# Changing a minibinder against a Rhodospirillales nucleotidyl transferase domain

The target was a polymerase nucleotidyl transferase domain-containing protein from Rhodospirillales.

Target sequence: MRATVPPDLLDSVVAFFQPQRVILFGSRARGDDGADSDVDLLVVVDDDTPAEKVTLQAGYESRRSYRKAVDVIPVRDSVFRKKRNIVGTLSFSAAHDGVVVYERS

Starting binder: QKTQYDYVREAGLSSNTALARLLEESDSPEEARELARREYGQMRRLMPEVAKLSEDEFASRIATAAERFLADNQ

Predicted complex (target, then binder):
């Protein structure tokens, strides 16, 4: 089973963003990858999340201690809801092929 | 079906999730251009391919990718 996220990575991402949910997507979600394949996480955040936290830098900072290749991509909930229905988007991939690995209670 | 990764690649950049996100977060070529400008400083420090481009060149490539994606997926 390779559809899981290392707990330390997930804990770090959740602590940083306090998101609505985190979705594993891309090759790891489909089980098509080897152990060293990139981890792609779509981090669905509240719409009022400060702009500086919805950036490439924020994604990097949330997983700074993790040494393997990983992409942590924050997206606002309203964008996720809109784009999940558009083929070819990151949100479409996450919604249709992804695995929810964290969801806010 | 072409993905946001494909449009980024066709604009002369790597098919990278961080770059694809710039298309995810925009609903027009101008929004994509503006976002690319805002993030250029961080991206040039993190991605050697972006460091090779001026801000205007980078933003123009992202805007072009967004335009093509939106035209095909209207």

Every structure and binding effect described here was predicted by computation, not measured.

## Arg21Phe/Glu25Asn

Arg21Phe/Glu25Asn, in the binder's second helix, outperformed the starting design in silico and became the reference. Arg21 had rested against target Thr55 and Ile73; phenylalanine also reached Leu56 and Pro74, plausibly suiting this largely nonpolar patch. Position 25 only grazed the target before and after. Neither change could be credited alone.

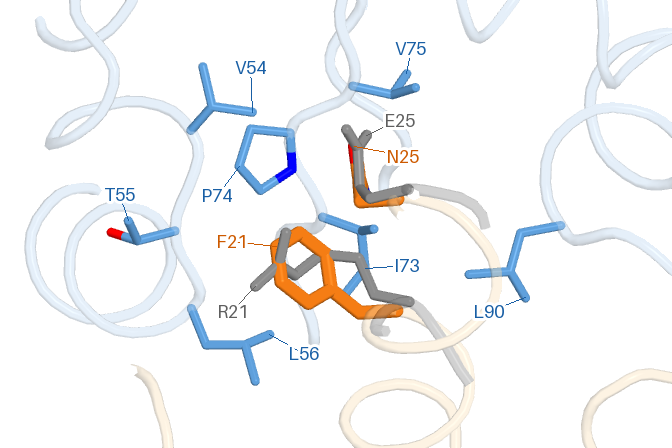
Arg21Phe/Glu25Asn near target Thr55, Leu56, Ile73 and Pro74, with old side chains gray, new ones orange and target residues blue. The close-ups each come from a single predicted structure, whose polar contacts are dashed; only those that persist from model to model count as bonds in the text.

## Phe21Lys/Phe69Met

Phe21Lys/Phe69Met was predicted to bind far worse than the reference. Lysine lost the contact with target Pro74 and brought a charge to the nonpolar patch. In the binder's fifth helix, Phe69 had leaned on target Thr89, whereas methionine only brushed that loop. Either change might have been responsible.

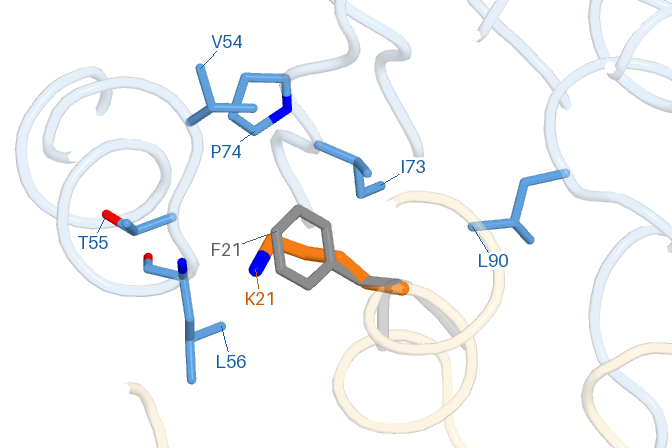
Phe21Lys beside target Thr55, Leu56, Ile73 and Pro74.

## Glu24Met/Ser26Glu

Glu24Met/Ser26Glu ranked far worse than the reference. Glu24, in the second helix, had hydrogen-bonded to the backbone of target Leu90 and Ser91 and to the Ser91 side chain. Methionine traded these bonds for nonpolar contacts with target Leu42 and Val75, probably a poor exchange. Binder loop position 26 kept its backbone bond to target Lys83.

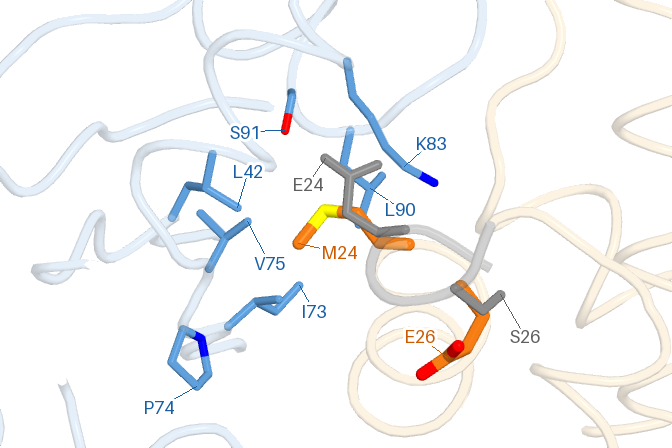
Glu24Met/Ser26Glu near target Leu42, Val75, Lys83, Leu90 and Ser91.

## Tyr5Val/Ala20His

With Tyr5Val/Ala20His, the binder underperformed the reference by a wide margin in silico. Tyr5 in the first helix and Ala20 in the second had both touched target Leu90. The shorter valine lost contact, while the bulkier histidine remained. Binder Gln4 and Thr17 also lost interactions with that leucine, suggesting a disturbed fit around it.

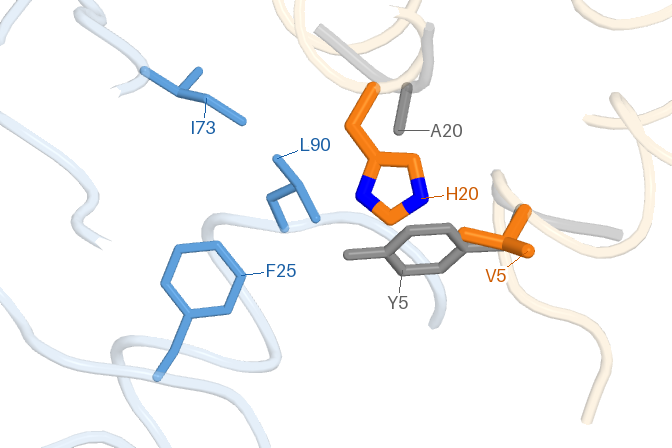
Tyr5Val/Ala20His near target Phe25, Ile73 and Leu90.

## Arg38Lys

Arg38Lys ranked level with the reference and was not kept. Neither side chain at this third-helix position touched the target consistently, and the positive charge was preserved.

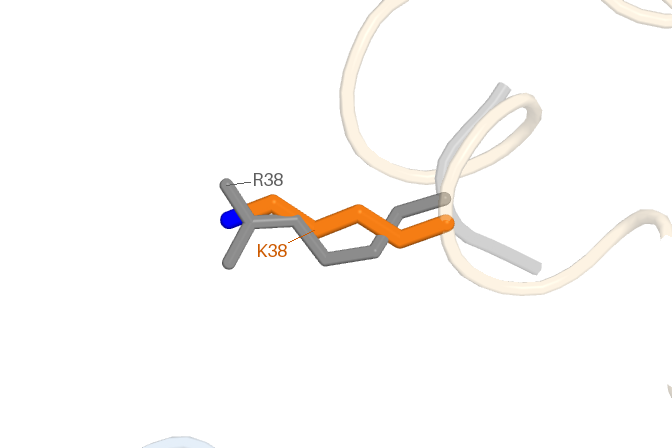
Arg38Lys, with no target residue near enough to draw.

## Ala18Lys/Gln42Phe

Ala18Lys/Gln42Phe was predicted to bind better and became the reference. In the second helix, lysine kept alanine's contact with target Leu56 and added a salt bridge to Asp71. In the third, Gln42 had touched only target Gln57, while phenylalanine also met Leu56 and Tyr60, apparently covering more hydrophobic surface. This trial could not separate their contributions.

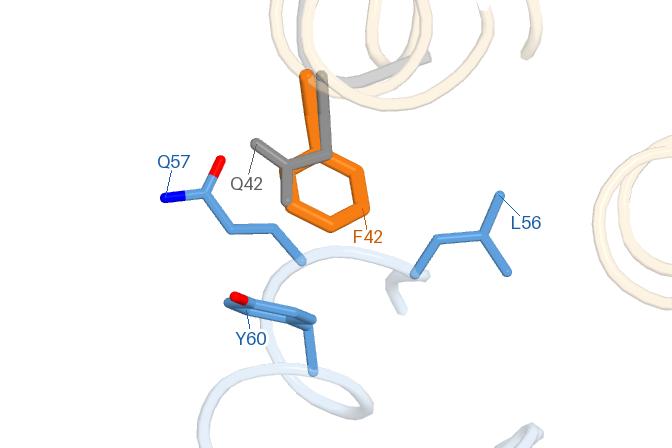
Gln42Phe beside target Leu56, Gln57 and Tyr60.

## Ser26Gln/Phe69Arg

Ser26Gln/Phe69Arg was predicted to be damaging relative to the reference. Binder loop position 26 lost its backbone hydrogen bond to target Lys83. Arg69 gave up phenylalanine's contact with target Thr89 and placed a positive charge near the same lysine, where repulsion may have contributed.

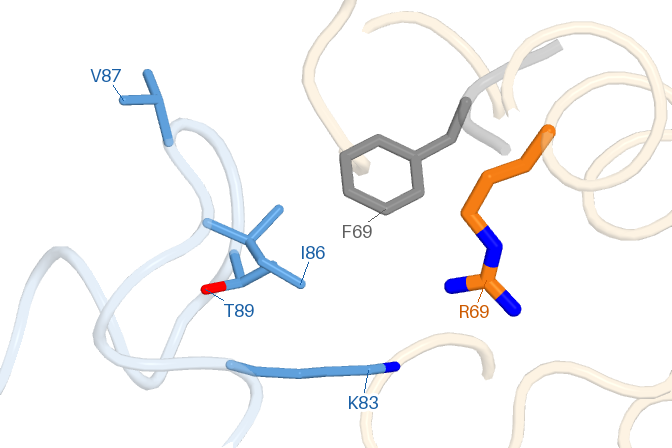
Phe69Arg near target Lys83, Ile86, Val87 and Thr89.

## Gln4Tyr

Gln4Tyr, in the first helix, ranked better and became the reference. Tyrosine preserved the backbone-to-backbone hydrogen bond with target Gly88 and the contact with Thr89. It lost glutamine's bond to the target's Leu90 backbone, but lay against that leucine and hydrogen-bonded to Lys83. A ring with a polar tip seemed well suited to these mixed surroundings.

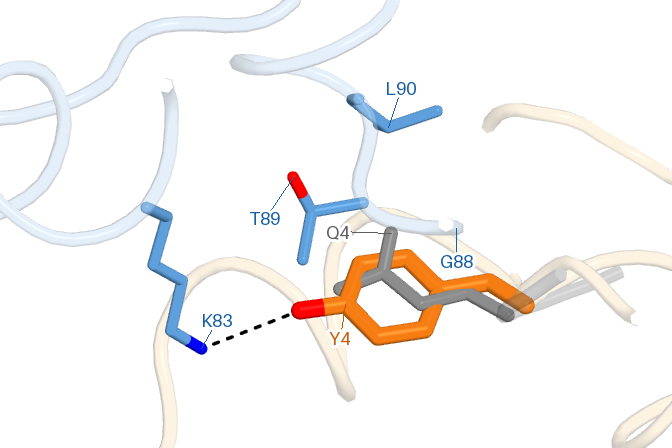
Gln4Tyr beside target Lys83, Gly88, Thr89 and Leu90.

## Phe21Ser/Met43Tyr

Phe21Ser/Met43Tyr was predicted to be tolerated, with no gain, so the reference stayed. Serine retained target Ile73 but lost Thr55, Leu56 and Pro74. In the third helix, Tyr43 touched target Leu56 as methionine had. The contacts did not explain why losing the ring cost so little; compensation by tyrosine was possible but untested.

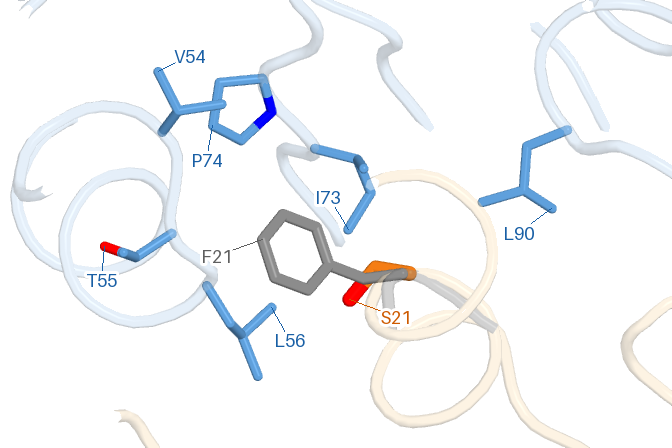
Phe21Ser near target Thr55, Leu56, Ile73 and Pro74.

## Lys18Leu/Ser28Thr

Lys18Leu/Ser28Thr performed much like the reference in silico and was set aside. Leucine touched target Leu56 and Asp71 without forming lysine's salt bridge, while binder loop position 28 remained out of contact. The bridge therefore appeared dispensable, at least with leucine in its place.

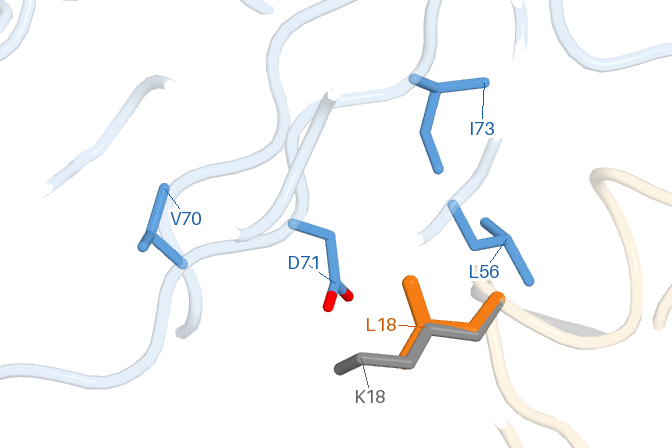
Lys18Leu beside target Leu56, Val70, Asp71 and Ile73.

## Glu24Asp/Phe69Leu

For Glu24Asp/Phe69Leu, predicted binding was far worse than the reference's. Aspartate kept the charge and the bonds to target Lys83 and Leu90 but lost those to Ser91, presumably through its shorter reach. Leu69 no longer met target Ile86 and Gly88 as phenylalanine had. Both losses could have mattered.

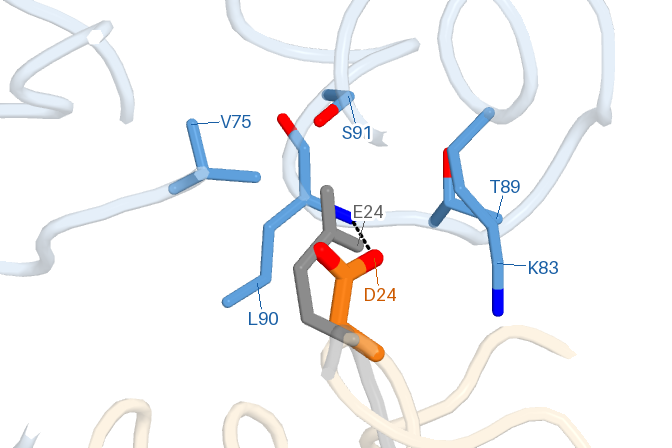
Glu24Asp near target Lys83, Leu90 and Ser91.

## Phe21Trp

Phe21Trp ranked about the same as the reference, which was retained. The larger ring still covered target Thr55, Leu56 and Ile73, reached Val54, and hydrogen-bonded to the Pro74 backbone instead of resting on that residue. The patch apparently had room for more bulk without rewarding it.

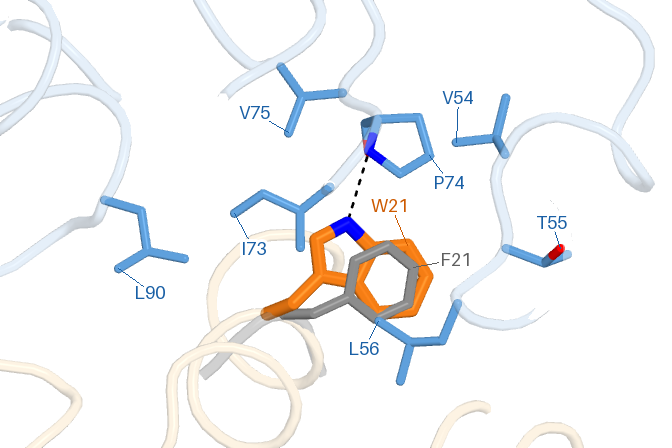
Phe21Trp beside target Val54, Thr55, Leu56, Ile73 and Pro74.

## Thr17Lys/Phe21Met

Thr17Lys/Phe21Met greatly underperformed the reference in silico. In the second helix, Thr17 had touched target Asp71 and Ile73; lysine left Ile73 and formed a salt bridge with Asp40. Met21 kept all of phenylalanine's partners. These contacts did not readily explain so large a drop, but a new salt bridge clearly guaranteed no predicted gain.

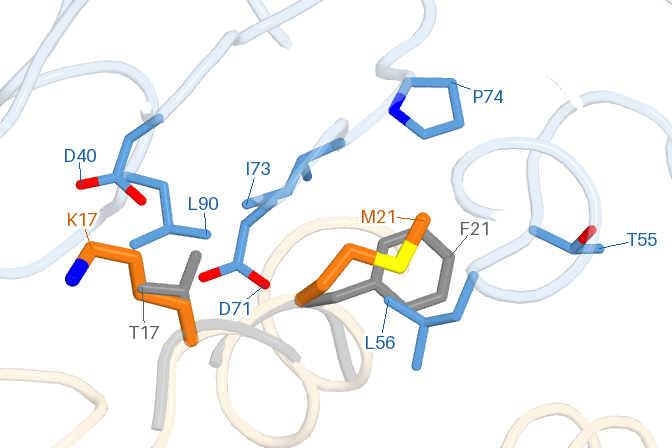
Thr17Lys/Phe21Met near target Asp40, Leu56, Asp71 and Ile73.

## Phe21Met/Glu24Arg

Phe21Met/Glu24Arg ranked far below the reference. The binder could not be placed reliably on the target, so its new contacts were unknown. Reversing the charge at position 24 plausibly broke glutamate's bonds to target Leu90 and Ser91, although Met21 may have shared the blame.

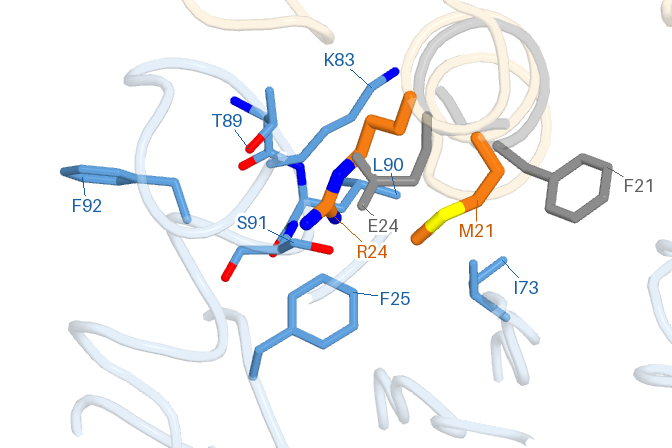
Phe21Met/Glu24Arg laid onto the reference's pose, near target Ile73, Lys83, Leu90 and Ser91.

## Tyr4Trp/Phe21Gly

Tyr4Trp/Phe21Gly was predicted to bind worse than the reference. Tryptophan, lacking the hydroxyl, held on to target Gly88 and Thr89 but lost the Lys83 bond and Leu90 contact. Gly21 left the target's Leu56 and Ile73 patch almost untouched. Since serine there had been tolerated alongside Tyr43, lost bulk might have mattered less than glycine's tendency to destabilize helices, or than the change at position 4.

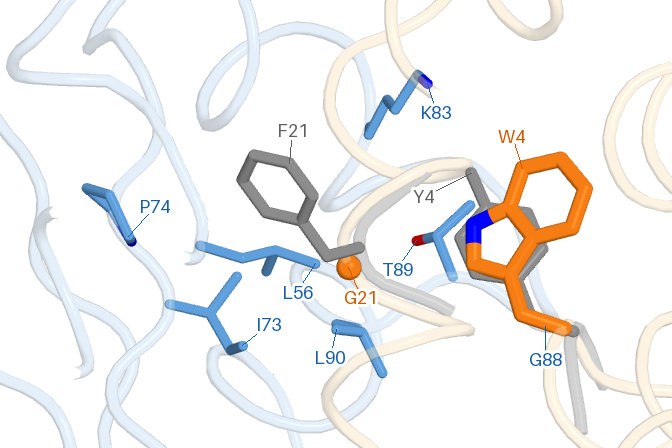
Tyr4Trp/Phe21Gly near target Leu56, Ile73, Lys83, Thr89 and Leu90.

## Leu23Asp/Phe42Glu

Leu23Asp/Phe42Glu was predicted to be highly damaging to the reference. Glu42 lost the contact with target Tyr60 and set a charge beside Leu56. Asp23, in the second helix, kept its backbone bond to target Lys83, yet binder Tyr4 lost its interactions with target Lys83, Thr89 and Leu90. Replacing hydrophobic residues with acids may have unsettled both regions.

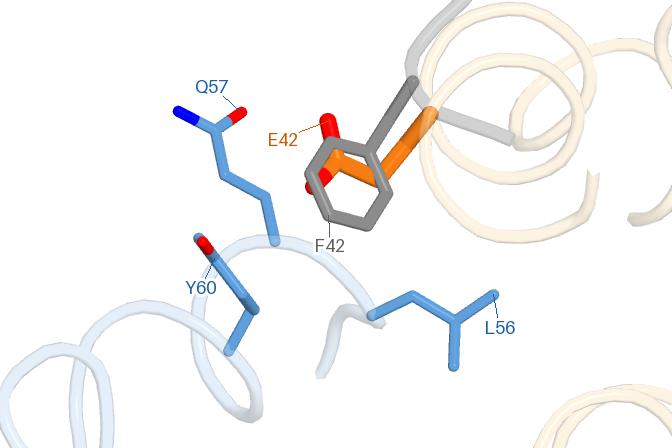
Phe42Glu beside target Leu56, Gln57 and Tyr60.

## Tyr4Phe/Glu24Lys

Tyr4Phe/Glu24Lys ranked far worse than the reference, and no dependable bound arrangement emerged. Phenylalanine lacked the hydroxyl that probably bonded to target Lys83, while Lys24 put a positive charge near that lysine and could not accept hydrogen bonds as glutamate had. The two effects could not be disentangled.

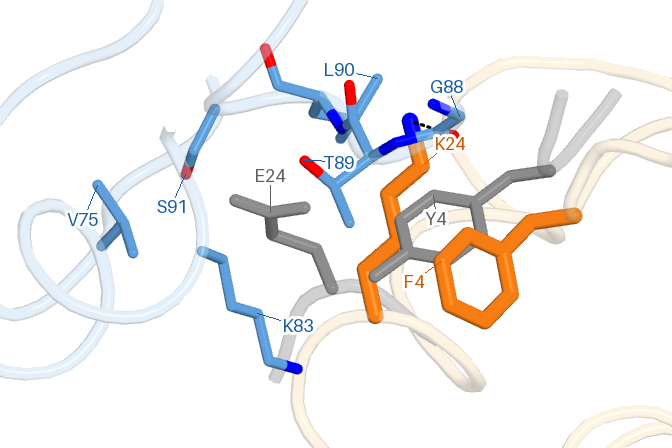
Tyr4Phe/Glu24Lys near target Lys83, Gly88, Leu90 and Ser91.

## The resulting design and the target's preferences

The best design carried Gln4Tyr/Ala18Lys/Arg21Phe/Glu25Asn/Gln42Phe. It ranked far better than the start, with a confidently predicted interface.

Final binder: QKTYYDYVREAGLSSNTKLAFLLENSDSPEEARELARREYGFMRRLMPEVAKLSEDEFASRIATAAERFLADNQ

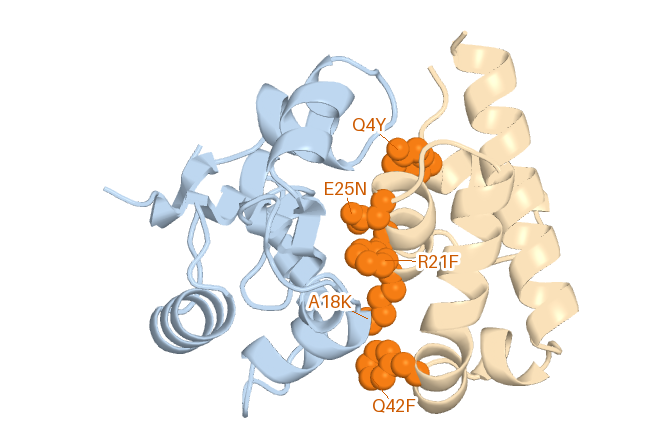
The final complex, with the target pale blue, the binder pale orange and the side chains that differ from the start as orange spheres.

Around the target's stretch from Lys83 to Ser91, the predictions favored hydrogen bonding combined with nonpolar contact. Binder Tyr4 supplied both and was the only gain traced to a single change. Glu24 appeared to need its charge and reach: every variant replacing it ranked far worse, though each carried another change. With the same caveat, the predictions favored keeping Tyr5 and a small Ala20 against target Leu90, Phe69 against target Ile86 and Gly88, and Thr17 against target Ile73. Binder Asp27, never varied, formed salt bridges with target Lys82 and Lys83.

Around target Leu56, the predictions favored hydrophobic cover, with binder Phe42 extending to target Tyr60 and Phe21 to target Ile73 and Pro74. Binder position 21 was less strict, accepting tryptophan, or serine alongside Tyr43, and position 18 accepted lysine or leucine.

The predictions argued against positive charges near target Lys83, acids in place of binder Leu23 and Phe42, and any change that gave up the hydrogen bonds between binder Glu24 and target Ser91.